# Editing a minibinder against a mussel C1q domain protein

The target is a C1q domain-containing protein from Mytilus, and the sequence used may be just one domain of it.

Target sequence: MVSTTLVLLLLCANLGKALASCNPDLERRPTFFASLKTSQTLSNVRDIVKFDEVKINIGRGYDSMTGIFTSPRNGIYIFSCTIMVNGGGGVQFQLNKNDQLYTNGYAANSNYGAQTVNSLVELRTGDKVYIKHSAGTSQNVYGHYFSTFSGYLLSK

The site combines strands and loops, with charged and polar side chains scattered among exposed glycines. A 65-residue minibinder meets it through an N-terminal loop and helices 1 and 3.

Starting binder: EPEYKLRPETLLVSARLLADNLDPGTPIARLAREILRTGDTSPARVAEFNRVYDEYMDEQARRQQ

Every structure and binding outcome here comes from a computer prediction, with nothing measured. Each mutant is built on, and compared with, the best design so far, called the working design. Edits always refer to the binder.

## Helix 3 and the loop after helix 1

The first mutant is Q64N, near the end of helix 3, where the glutamine only grazes target S64. Predicted binding is essentially unchanged, and the starting design stays. The shorter asparagine finds no lasting partner, but there is probably little to lose here in this pose.

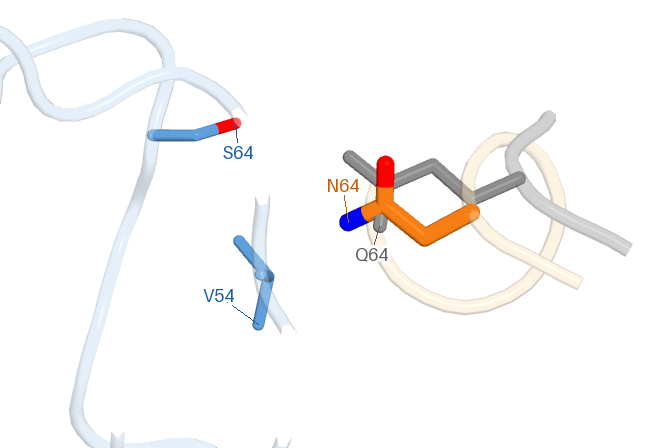
Q64N near target V54 and S64, with the old side chain gray, the new one orange and target residues blue, as in all the close-ups. The close-ups each come from a single predicted structure, whose polar contacts are dashed; the description keeps to bonds found in a majority of the models.

L22H/M57F changes a loop leucine resting on target T66 and a helix 3 methionine lying against target D63. The pair is predicted to weaken binding greatly and is dropped. The binder can no longer be placed reliably. Either ring might fit poorly, and this mutant cannot tell us which.

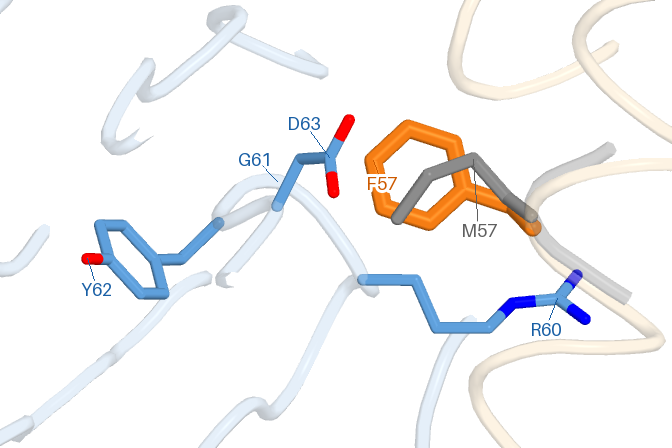
M57F beside target R60, G61, Y62 and D63.

L22F alone replaces the leucine on target T66 with a larger hydrophobic group. It is expected to hurt badly, so the leucine stays. Again no dependable complex emerges. Both mutants with a ring at position 22 fare alike, suggesting limited room for a rigid, bulky side chain.

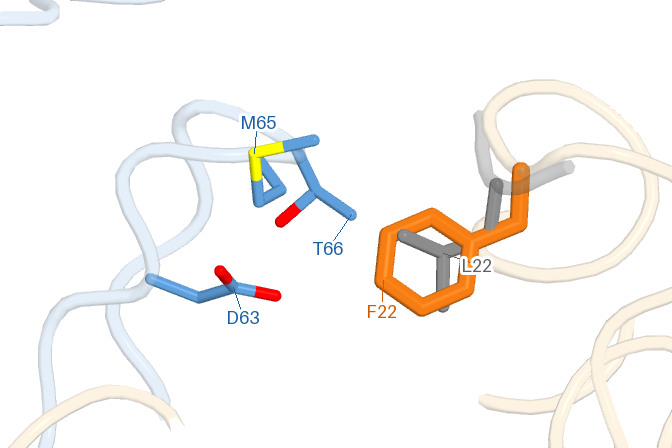
L22F near target D63, M65 and T66.

## The N-terminal loop and helix 1

Y4N replaces a tyrosine in the N-terminal loop that just brushes target T125. This is predicted to strengthen binding, and it becomes the working design. The asparagine sits loosely near target P72, N74 and T125. Elsewhere, binder E3 settles against target N74 and binder Y53 against target T70, while the binder's E9 and L17 lose their links to target R124 and I68. Removing a poorly seated tyrosine may let the binder settle better.

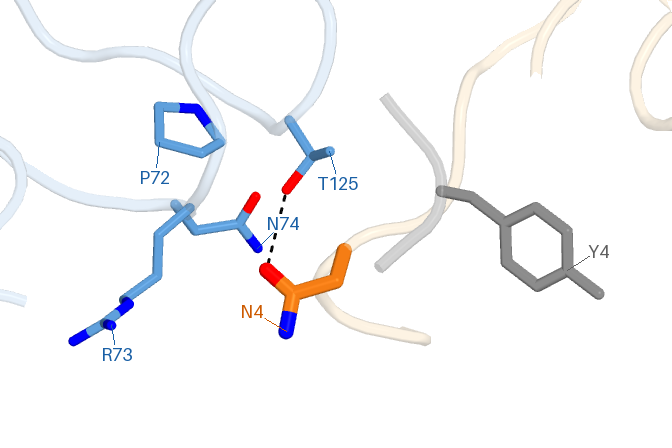
Y4N near target P72, R73, N74 and T125, with the old binder laid onto the new pose.

In helix 1, S14F enlarges a serine that lies at the edge of contact with target G126 and K128. The expected damage is large, and the edit is discarded. The model offers no trustworthy arrangement of the two chains. The helix probably passes too close to the target here to admit a phenyl ring.

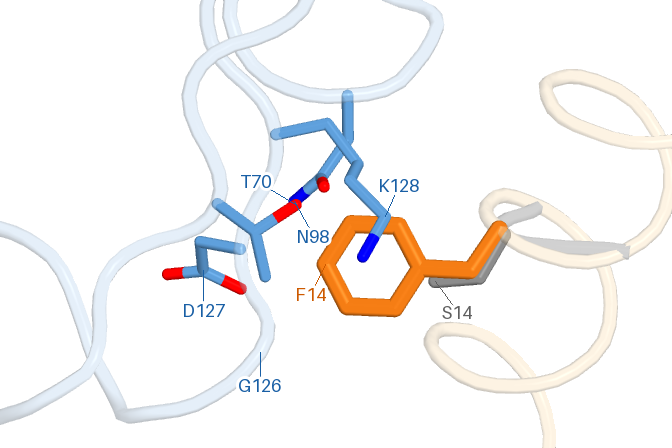
S14F laid onto the earlier design's pose, near target T70, N98, G126, D127 and K128.

E3S shortens the glutamate that leans on target N74. It is expected neither to help nor to hurt, so the working design keeps E3. Serine holds no consistent contact, while binder L17 regains target I68. Either the N74 contact is worth little or the two changes offset each other.

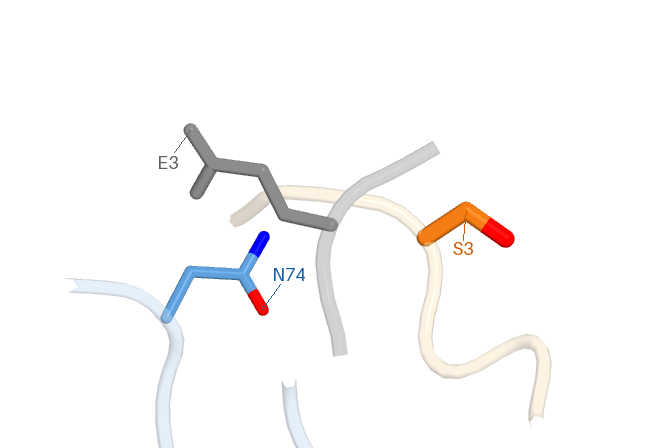
E3S beside target N74.

## Helix 3 and the flanking loops

D58P removes the helix 3 aspartate that forms a salt bridge with target R60. Binding is predicted to weaken sharply, and the aspartate is retained. Proline hardly reaches R60 and the pose shifts. The binder's L17 and N21 pick up target I68 and I48, but its E3 leaves target N74 and its Y53 loses both its hydrogen bond and its packing with target T70. Proline lacks a charge and a backbone NH, so the lost bridge and a distorted helix could both contribute.

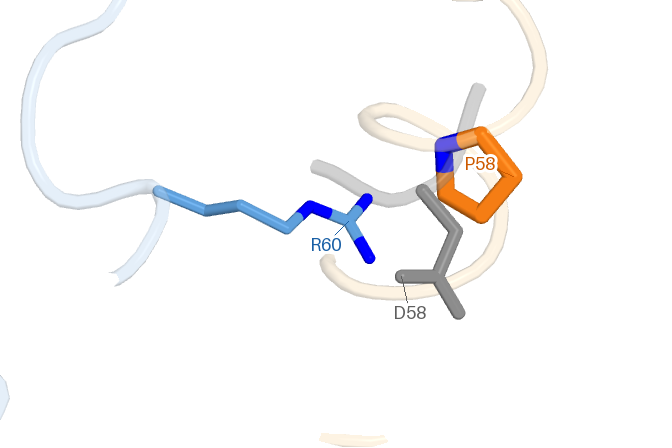
D58P beside target R60.

L6V/L22A trims two loop leucines, one against target G126 and the other against target T66. Together they are expected to help, and both are carried forward. V6 still covers G126, while A22 only skims T66. Binder R7 gains a hydrogen bond to the target T125 backbone, binder S14 gains one to target K128, and binder E9 recovers its salt bridge with target R124, though binder E3 leaves target N74. Smaller side chains may allow a closer approach, but neither edit can be credited separately.

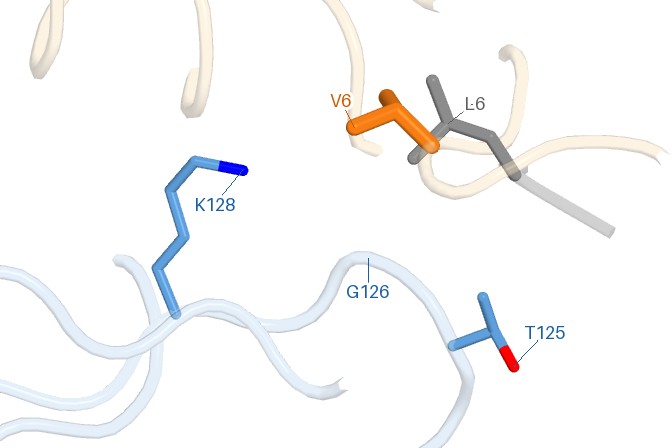
L6V near target T125, G126 and K128.

## The two ends of the binder

K5Q/Q64A alters a lysine whose backbone hydrogen-bonds to that of target G126, and a glutamine that now rests on target V54. The combination is predicted to weaken binding and is set aside. Q5 preserves the backbone bond, but A64 has no regular partner, and the binder's Y53 and M57 come away from target K128 and G61. A looser helix 3 is a plausible cause, although the lost lysine charge could also matter.

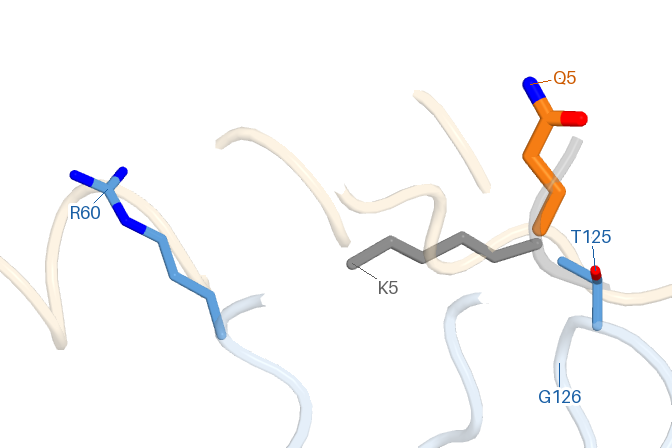
K5Q near target R60, T125 and G126.

N4F puts a ring back at position 4, where the asparagine has only a faint contact with target T125. It is predicted to strengthen binding substantially and joins the working design. F4 nestles against target R60, G61, T70, S71 and P72. At the far end, binder Q60 meets target D63, and binder Q64 hydrogen-bonds to the side chain and backbone of target S64. The binder's E9 and D20 give up salt bridges to target R124 and R46, and its N21 leaves target I48.

Glycine, proline and the aliphatic part of arginine make a good bed for a flat, nonpolar ring. The original tyrosine does not sit this way, perhaps because its hydroxyl is hard to accommodate, though the edits at positions 6 and 22 have also changed the context.

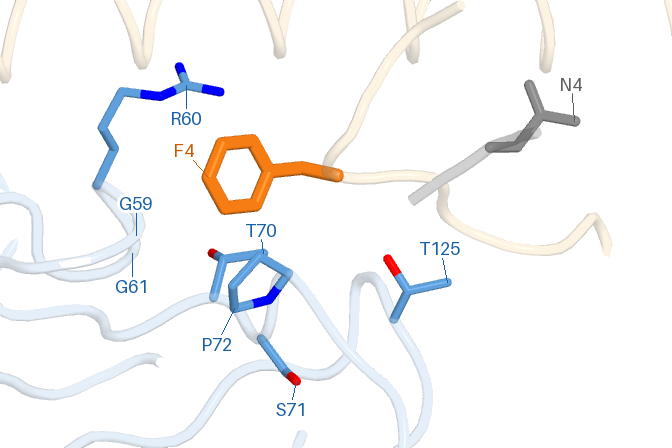
N4F near target G59, R60, G61, T70, S71, P72 and T125, with the old binder laid onto the new pose.

K5V/Q60E changes the lysine, now linked to target T125 by a backbone hydrogen bond, and the helix 3 glutamine against target D63. This mutant is expected to hurt and is not kept. V5 makes only glancing contact with target T125 and G126, while E60 puts its negative charge beside D63. Binder F4 loses target S71, binder Q64 trades its bonds to target S64 for one to target N57, and binder E9 bridges to target R124 again. Charge repulsion and the missing backbone bond are both reasonable suspects.

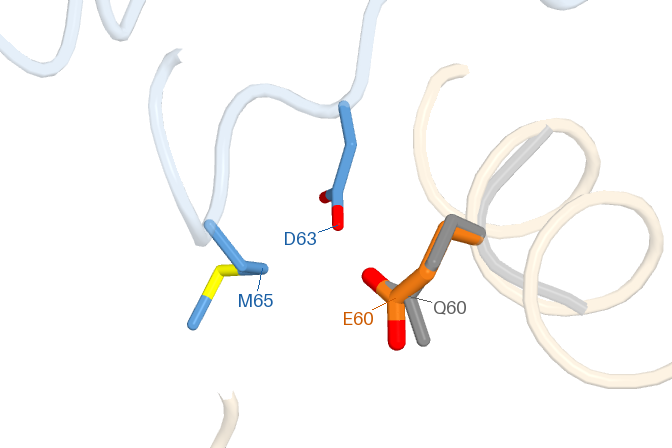
Q60E near target D63 and M65.

## The middle of helix 3

Y53F deletes just a hydroxyl, from a tyrosine that hydrogen-bonds to target T70 and lies against T70 and K128. The predicted weakening is severe, so tyrosine stays. No convincing binding mode remains. Since the ring is preserved, the hydroxyl's bond to T70 likely helps fix the binder in place.

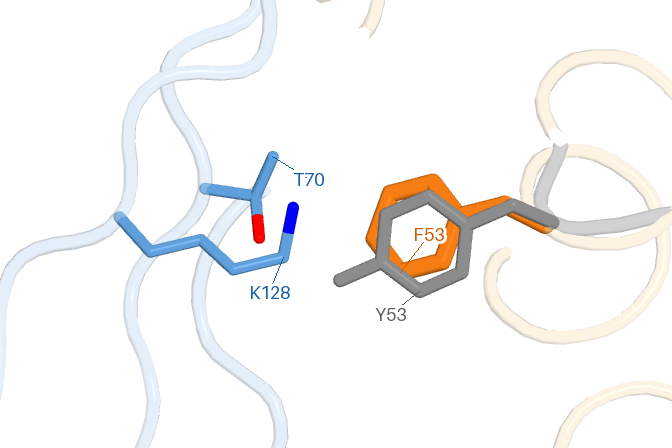
Y53F laid onto the earlier design's pose, near target T70 and K128.

M57Q swaps the methionine covering target G61 and D63 for a polar residue of similar length. It is expected to hurt, and the working design is unchanged. Q57 hydrogen-bonds to the backbone of target R60 and G61 in place of that packing. An amide must shed water to make such bonds, so they may not repay the loss of nonpolar contact.

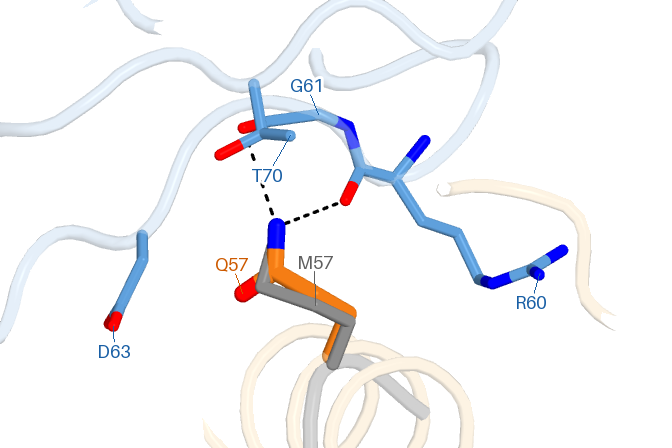
M57Q near target R60, G61, D63 and T70.

## The edges of the site

F4W/Q64H replaces the phenylalanine set among target R60, G61, T70, S71 and P72, along with the glutamine that touches target V54 and bonds to target S64. The pair is predicted to weaken binding heavily and is rejected. W4 retains only R60, and H64 only a hydrogen bond to S64. Binder Q60 leaves target D63, while the binder's E9 and N21 regain target R124 and I48. Tryptophan may be too large for this spot, but the histidine could share the blame.

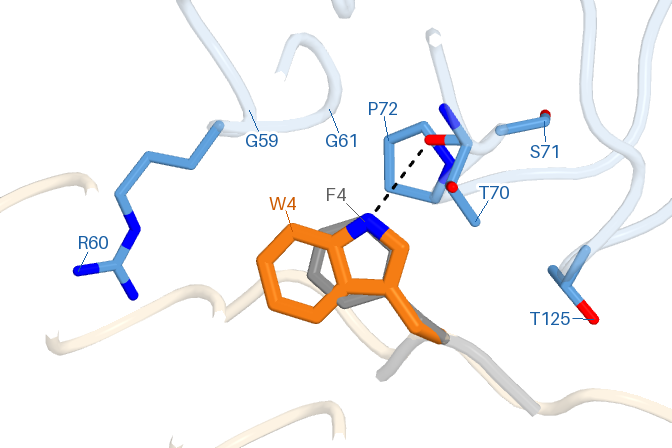
F4W near target G59, R60, G61, T70, S71, P72 and T125.

Q64M on its own removes the amide that bonds to target S64, from the side chain that also touches target V54. Binding is predicted to weaken, so Q64 remains. Methionine keeps the V54 contact but makes neither hydrogen bond, and binder Q60 slips off target D63. Position 64 seems to matter more now that it is engaged than when Q64N was tried.

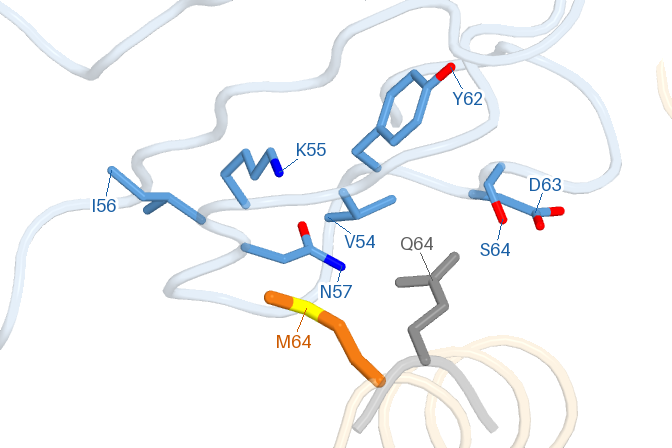
Q64M near target V54, K55, I56, N57, Y62, D63 and S64.

N21T changes the helix 1 asparagine resting on target T66. It is expected to hurt considerably and is left out. Threonine keeps T66 and adds target I48, but binder F4 loses target S71, and the binder's S14 and Y53 both lose packing with target K128. The branched side chain may nudge the binder off its seat, though the contacts do not fully explain so large an effect.

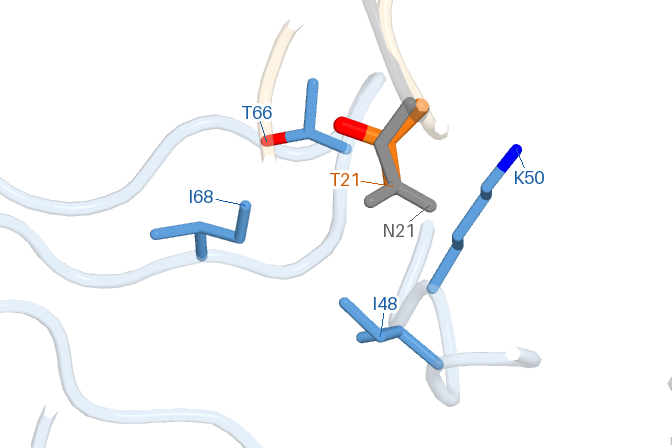
N21T near target I48, K50, T66 and I68.

## What this target wants

The best design overall is the one reached with N4F. It differs from the start by Y4F/L6V/L22A, and is predicted to bind far better, with a confidently modelled interface.

Final binder: EPEFKVRPETLLVSARLLADNADPGTPIARLAREILRTGDTSPARVAEFNRVYDEYMDEQARRQQ

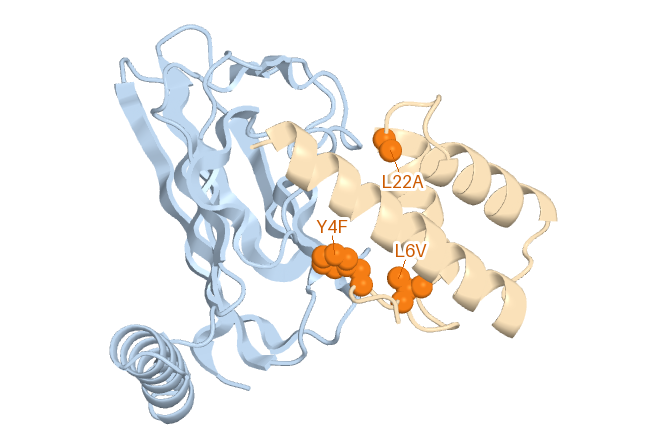
The final complex, with the target pale blue, the binder pale orange and side chains that differ from the start as orange spheres.

The predictions favor phenylalanine at binder position 4, set between target R60 and P72, and tyrosine at 53, with its hydroxyl on target T70. Along helix 3 they also favor methionine at 57 over target G61 and D63, aspartate at 58 facing target R60, and glutamine at 64 bonding to target S64. On helix 1, the preference is for a small serine at 14 beside target K128 and asparagine at 21 against target T66. Valine at 6 and alanine at 22 are favored as a pair. The binder's R7, V13, L17 and Y56 also line the interface but were never varied.

The predictions argue against bulky rings at 14 and 22, threonine at 21, loss of the hydroxyl at 53, a polar amide at 57 and proline at 58. Tryptophan at 4, an acid at 60 beside target D63, and replacements for K5 also look unfavorable, though each was tried only alongside another edit.